# Reading an antibody interface with SsaALP

The target is the peptidase C51 domain of the probable autolysin SsaALP from Staphylococcus aureus: TPTATTGSNGNASSFNHQNLYTAGQCTWYVFDRRAQAGSPISTYWSDAKYWAGNAANDGYQVNNTPSVGSIMQSTPGPYGHVAYVERVNGDGSILISEMNYTYGPYNMNYRTIPASEVSSYAFIH

The starting binder is an antibody Fv: VH: QVQLVQSGAEVKKPGSSVKVSCKASGYSLTYSPISWVRQAPGQGLEWMGRISFKVGYPNYAQKFQGRVTITADKSTSTAYMELSSLRSEDTAVYYCARMLSIDPDGNPKDYWGQGTTVTVSS VL: QSVLTQPPSASGTPGQRVTISCSGSSSNSFSNYVNWYQQLPGTAPKLLIYDNNERPRGVPDRFSGSKSGTSASLAISGLQSEDEADYYCAAWDDSLDLWVFGGGIKLTVL

The predicted pose of the binder on its target:
Amino acid sequence: TPTATTGSNGNASSFNHQNLYTAGQCTWYVFDRRAQAGSPISTYWSDAKYWAGNAANDGYQVNNTPSVGSIMQSTPGPYGHVAYVERVNGDGSILISEMNYTYGPYNMNYRTIPASEVSSYAFIH
Amino acid sequence: QVQLVQSGAEVKKPGSSVKVSCKASGYSLTYSPISWVRQAPGQGLEWMGRISFKVGYPNYAQKFQGRVTITADKSTSTAYMELSSLRSEDTAVYYCARMLSIDPDGNPKDYWGQGTTVTVSS
Amino acid sequence: QSVLTQPPSASGTPGQRVTISCSGSSSNSFSNYVNWYQQLPGTAPKLLIYDNNERPRGVPDRFSGSKSGTSASLAISGLQSEDEADYYCAAWDDSLDLWVFGGGIKLTVL
């Protein structure tokens, strides 16, 4: 079983791991989206609510400032939620892509996060 | 822009099967489920199921469970719906659709194929 | 029964306001969001209202949606002859991971 060691700042030279997050979930989508962008992450960060802490433990930069390609992490519900930052707008709002936010597993949507809310989220770079 | 193009009309005998194709074109289709929706003559819309192109896991409406098989071929961006044990009540127009999608500019979009008429007659 | 229920028909005259209803069974688990689709004769359906009350770009502001509990409404003000169509509510059932359509309502403009 491969060990997850991958990050934008970390062990990118190790294996590209299979996506072991539950298919159709937000975590599964963001793992795949990061890989597509050339910024792979661990497949072992567990539920979305734990991602900011686990990413920091793996050496990723985590703060409250978005960048394109960063992961927005929030904690609604028992599992939390993660999304991928597709664009940072001039007014400070951001466009995210996400999965299983509405209309069930596998359903990807885009959403604009108003600038007034952005600093309340964690961003994993 | 996403376009959905379906295979042509079919005439089938009771007890047989039909397989309708839906070719998706456009950018960034990997994460968007394609639904199948049918409409019998003079009747309303019935959602049959959907599938993700990325993983190939379908969800089915309970009415069709056991008779419908929805598949996807991501190399060709084509989804398929196969309905078995056909009976006259299955005569309908069959649509593939993306029911609701928010594009990168924040605009909601829906996309529907042109429809495939399936006629089940002896 | 696990369905969205709509009356089979409605009518109005040009310039009037018509309200079209959609109700869910108390036995169903639906998301907070109801969408509306318009189907003109001989065409595929088209999204009219999403997320209860949001209007896609290009849909006239005389179309509006609302939701209260298990009941949703589509209102059409300033009714025009081109509004004659079938209207379907649709919702995602979170517990079954399924879309559900209402039975549809034929709107006649007299």

Binder residues are marked HC (heavy chain) or LC (light chain) and numbered sequentially along each chain; unmarked residues belong to the target. The site comprises a tyrosine-rich loop from Y101 to N107, the following strand from M108 to Y110, and a helix bearing W28, Y29, D32 and Q36.

All structures and effects here are computed, not measured, and real binding may differ. Each mutant is built on and compared with the baseline, the best design so far.

## Mutant 1

Is HC N107D + LC N32D + LC W92F predicted to impair binding?

Yes, severely, so the baseline stays. LC W92 originally rests against target Y103 and G104, while neither asparagine makes a steady contact. The mutant cannot be placed reliably on the target, so contacts do not explain the loss.

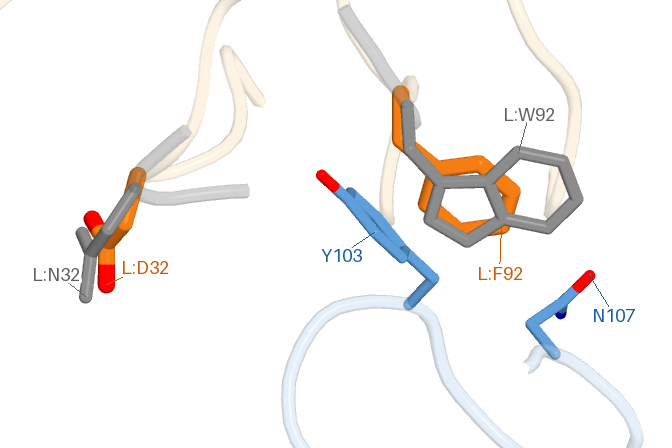
LC W92F and LC N32D near target Y103 and N107, with the old binder overlaid on the new pose (old side chains gray, new ones orange, target residues blue). These views use one predicted model apiece and draw its polar contacts as dashes; the discussion ignores those that don't recur across predictions.

## Mutant 2

Does HC S52A + LC Y33A reduce predicted binding?

No, it holds about level, and the baseline is kept. HC A52 touches target Y106 as the serine did, and LC A33 lies against Y103 instead of T102. LC D51 loses its hydrogen bond to Y103, perhaps offset by new bonds from HC R98 to target N107 and M108 and a salt bridge from HC D105 to target R87.

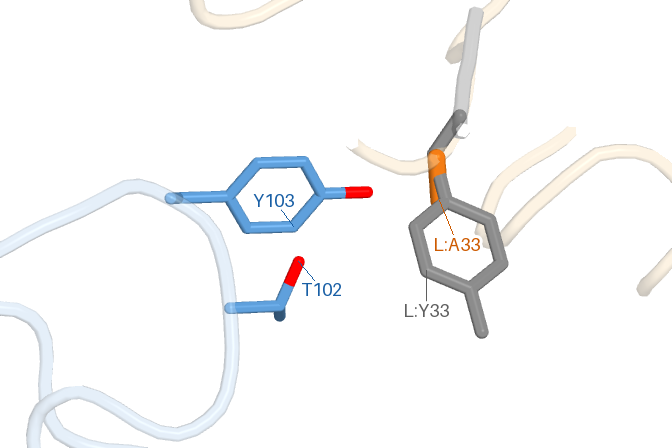
LC Y33A beside target T102 and Y103.

## Mutant 3

Is HC I102V + HC P104I + LC Y33F expected to bind more tightly or more loosely than the baseline?

Much more loosely, and it is dropped. In the baseline, HC I102 and HC P104 meet target Y110, and LC Y33 meets T102. Reshaping the HC loop may disturb its fit against the strand, but no dependable pose confirms this.

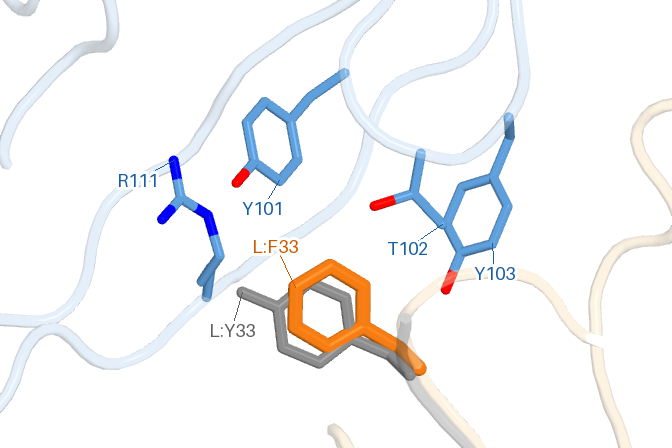
LC Y33F near target Y101, T102, Y103 and R111, with the old binder overlaid on the new pose.

## Mutant 4

Does HC P33N + HC K54Y + HC I102L impair modelled binding?

Yes, and the baseline stands. HC P33 normally sits against target Y106 and N107, while HC K54 touches W28 and pairs with D32. Tyrosine cannot supply that positive charge, though the new pose is uncertain and any of the changes could be responsible.

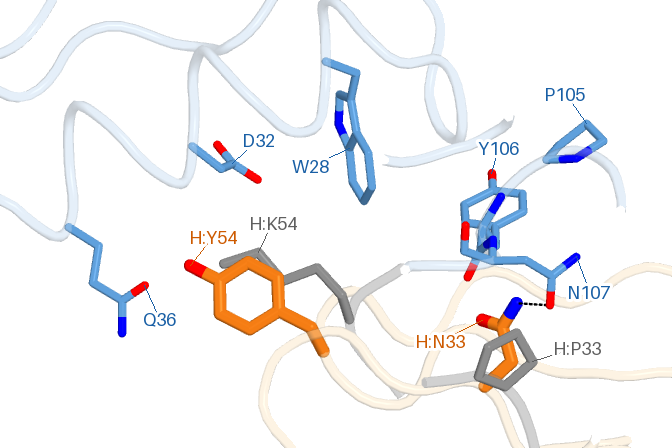
HC P33N and HC K54Y near target W28, D32, Y106 and N107.

## Mutant 5

Is HC Y31L + LC W92F expected to reduce binding?

No, predicted binding increases, and this becomes the baseline. HC L31 still touches target M108 but gives up the tyrosine's reach to Y29, D32, Q36 and M99. LC F92 keeps the packing against Y103 and G104. HC S32 gains a hydrogen bond to the M108 backbone, while HC K54 loses its salt bridge. These contacts do not readily explain the gain.

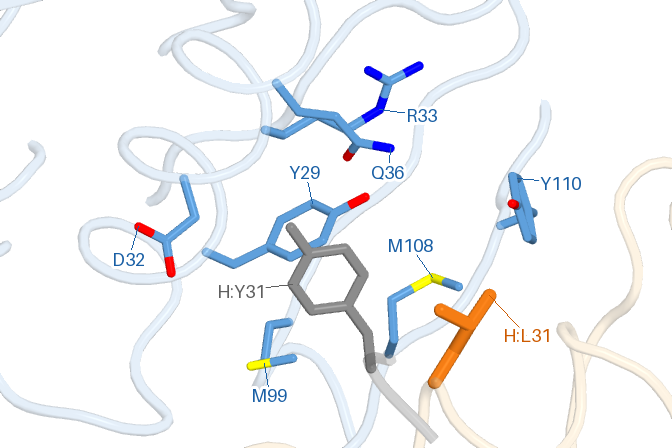
HC Y31L among target Y29, D32, Q36, M99 and M108.

## Mutant 6

Is HC M99Q + HC S101T + LC S29I predicted to bind more tightly or more loosely?

More tightly, and all three changes carry forward. None of the old residues makes a steady target contact. Now HC Q99 hydrogen-bonds to the backbone of target Y103 and HC T101 to that of M108, while LC I29 stays unengaged.

HC L31 and HC L100 also gain backbone bonds, to M108 and N107 respectively, although HC S32 and HC R50 lose bonds to the target backbone. Better polar pairing along the loop and strand plausibly helps, but no change is tested alone.

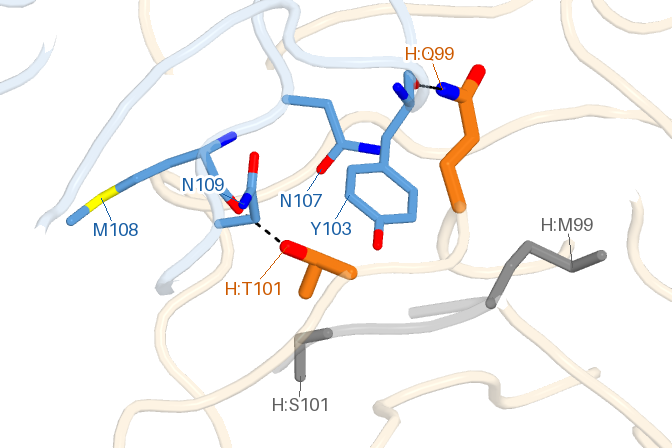
HC S101T and HC M99Q beside target Y103, N107, M108 and N109.

## Mutant 7

Does HC S32Y + HC K54P + LC N32D impair predicted binding?

Yes, greatly, and the baseline stays. Beforehand, HC S32 hydrogen-bonds to target N107, HC K54 touches W28, and LC N32 bonds to T102. Proline could distort its loop and aspartate adds charge at the interface, but there is no trustworthy pose to check either idea.

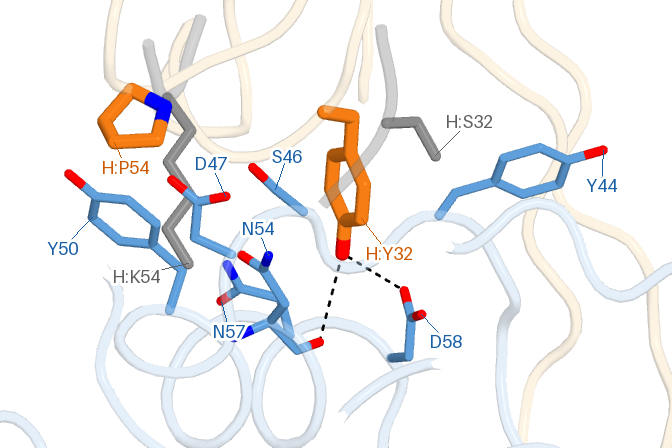
HC S32Y and HC K54P near target Y44, D47, Y50 and N54, with the old binder overlaid on the new pose.

## Mutant 8

Does HC L31Y + HC S32Y + LC F92W reduce computed binding?

No, it stays about the same, so the baseline is retained. HC Y31 regains hydrogen bonds to target D32 and Q36, and LC W92 covers G104 and P105 as phenylalanine does. However, HC Y32 trades a bond to N107 for packing against M108, and HC Q99 loses its bond to Y103. Gains and losses may cancel.

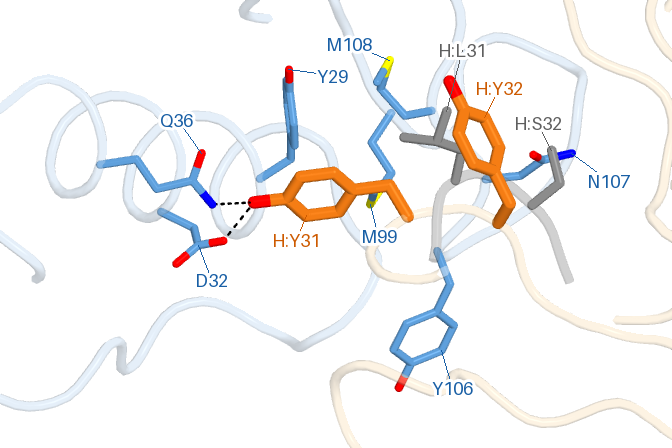
HC L31Y and HC S32Y near target Y29, D32, Q36, N107 and M108.

## Mutant 9

Is HC P33M + HC T101H + LC D51V modelled as a tighter or a looser binder?

Far looser, and it is set aside. The old residues meet target Y106 and N107, the M108 backbone, and Y103, respectively. Valine cannot reproduce the hydrogen bond of LC D51, and the larger HC side chains may crowd the site. Without a reliable pose, these remain inferences.

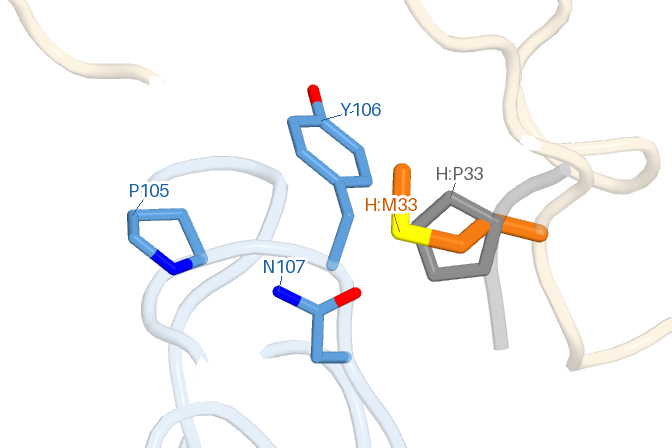
HC P33M near target P105, Y106 and N107, with the old binder overlaid on the new pose.

## Mutant 10

Is HC L31Y + HC D110I + LC F92W predicted to impair binding?

No, it improves predicted binding and becomes the baseline. HC Y31 again packs against target Y29 and M99 and bonds to D32 and Q36, while LC W92 covers G104 and P105. HC R98 gains a bond to N107 and HC R50 meets P105, though HC Q99 loses its bond to Y103.

HC position 110 has no steady target contact before or after. Since mutant 8 shares both reversions, the advantage may come from an indirect effect of HC I110, from keeping HC S32, or both.

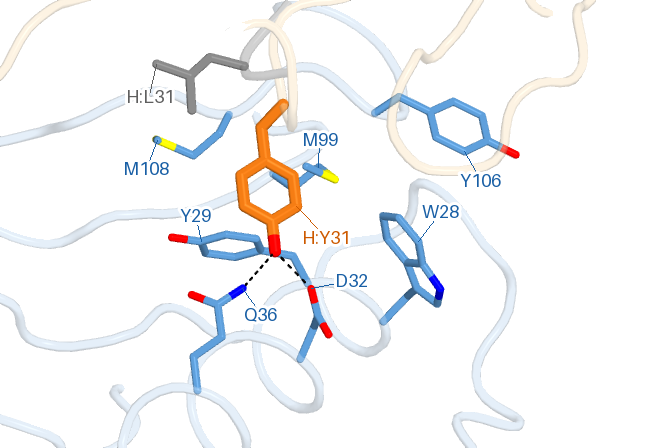
HC L31Y among target Y29, D32, Q36, M99 and M108.

## Mutant 11

Does HC K54A + HC I102L + LC Y33L reduce expected binding?

Yes, sharply, so the baseline stands. Alanine cannot form the salt bridge from HC K54 to target D32. The other changes alter residues lying against Y103 and T102. The new pose is unresolved, so the cause is open, although mutant 4 also loses ground when HC I102L accompanies a change at HC K54.

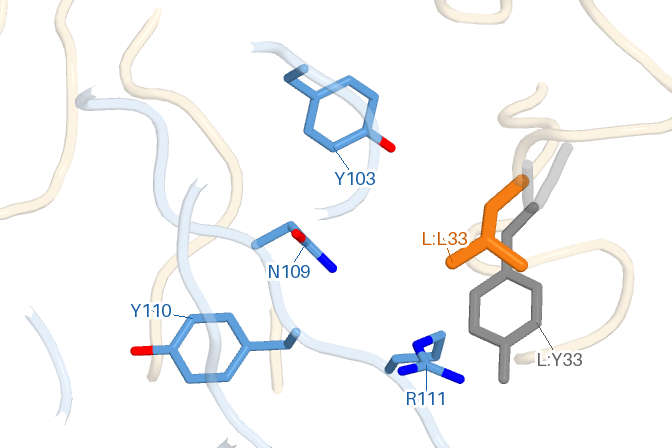
LC Y33L near target Y103, N109, Y110 and R111, with the old binder overlaid on the new pose.

## Mutant 12

Is HC R50Y + HC Y57E + HC L100V expected to hold the target more tightly or more loosely?

More loosely, and it is not kept. HC Y50 retains contact with target Y106 but not P105, and HC R98 loses its bond to N107. HC V100 preserves the leucine's contacts, while HC E57 turns a glancing contact with Y106 into a hydrogen bond. That addition apparently fails to compensate.

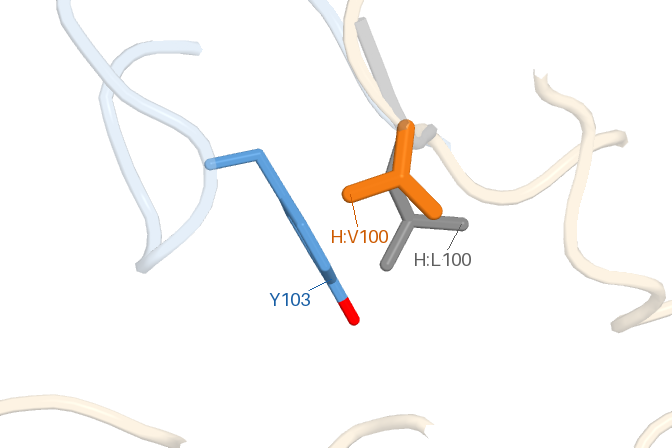
HC L100V beside target Y103.

## Mutant 13

Does HC R98W + HC L100S impair modelled binding?

Yes, heavily, leaving the baseline in place. HC R98 normally bonds to target N107, and HC L100 offers a nonpolar surface to the Y103 ring. Bulky tryptophan and small, polar serine seem poor substitutes in those roles, though no credible pose emerges to show it.

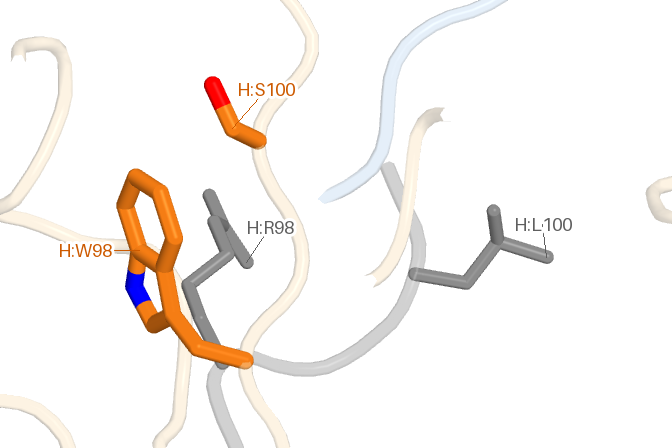
HC L100S and HC R98W, with the old binder overlaid on the new pose and no target residue near enough to draw.

## Mutant 14

Is HC R50L + HC P104V + LC N32T predicted to reduce binding?

No, it is roughly unchanged, and the baseline stays. HC L50 only grazes target Y106, LC T32 lets go of T102, and HC R98 loses its bond to N107. Meanwhile HC V104 reaches L95 as well as Y110, and this extra nonpolar packing may balance the losses.

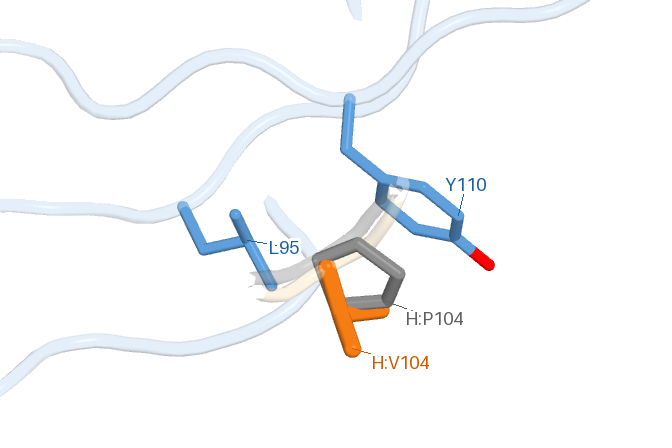
HC P104V beside target L95 and Y110.

## Mutant 15

Is HC S52A + HC T101I + LC Y33A predicted to bind more tightly or more loosely?

Far more loosely, and it is discarded. Isoleucine lacks the hydroxyl that lets HC T101 bond to the target M108 backbone, and it merely brushes Y103. HC Y31 also loses its backbone bond to M108. Both alanines still touch the target and are tolerated together in mutant 2, which points to HC T101I, although that comparison uses an earlier baseline.

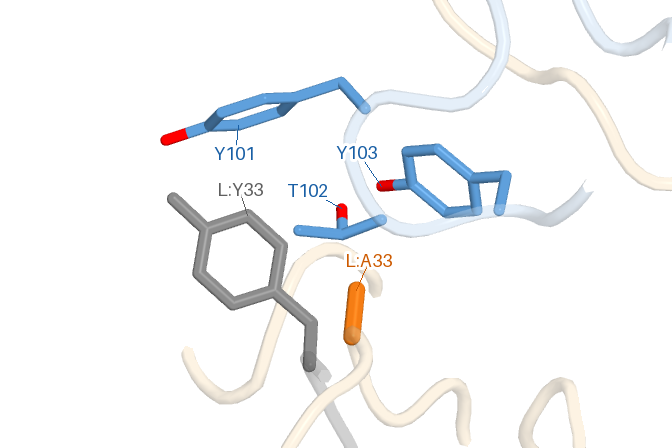
LC Y33A beside target Y101, T102 and Y103.

## The resulting design

Mutant 10 is the best overall, with far better predicted binding than the start. Its net changes are HC M99Q + HC S101T + HC D110I + LC S29I.

Its sequence is: VH: QVQLVQSGAEVKKPGSSVKVSCKASGYSLTYSPISWVRQAPGQGLEWMGRISFKVGYPNYAQKFQGRVTITADKSTSTAYMELSSLRSEDTAVYYCARQLTIDPDGNPKIYWGQGTTVTVSS VL: QSVLTQPPSASGTPGQRVTISCSGSSSNIFSNYVNWYQQLPGTAPKLLIYDNNERPRGVPDRFSGSKSGTSASLAISGLQSEDEADYYCAAWDDSLDLWVFGGGIKLTVL

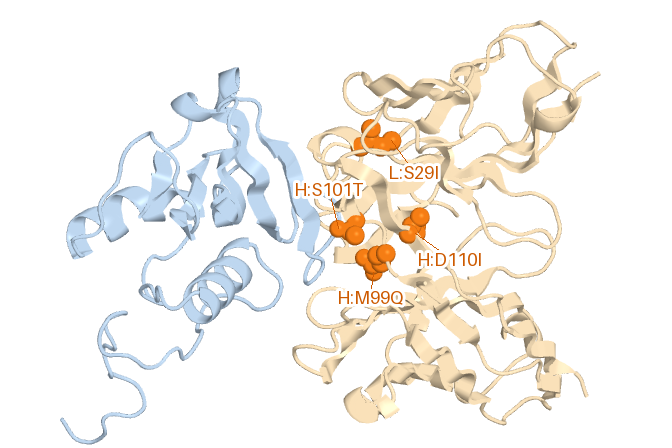
The final complex, with the target pale blue, the binder pale orange, and side chains that differ from the start as orange spheres.

## What this target wants

The predictions favor hydrogen bonding along target N107 to Y110. Threonine at HC 101 bonds to the M108 backbone, supported by arginine at HC 98 and the backbones of HC Y31, HC L100 and HC I102.

They also favor nonpolar and aromatic surfaces around the target loop. HC L100, HC I102 and LC W99 surround Y103, with LC D51 as its polar partner, while compact HC P33 and HC V55 meet Y106. Either tryptophan or phenylalanine serves at LC 92. At the helix, the best design uses tyrosine at HC 31, though leucine is tolerated, and a positive HC K54 opposite target D32.

The clearest thing to avoid is losing the hydroxyl at HC 101. Replacing HC P33, HC K54, HC L100 or HC I102, or placing aspartate at LC 32, also accompanies weaker predicted binding every time, but always alongside other changes.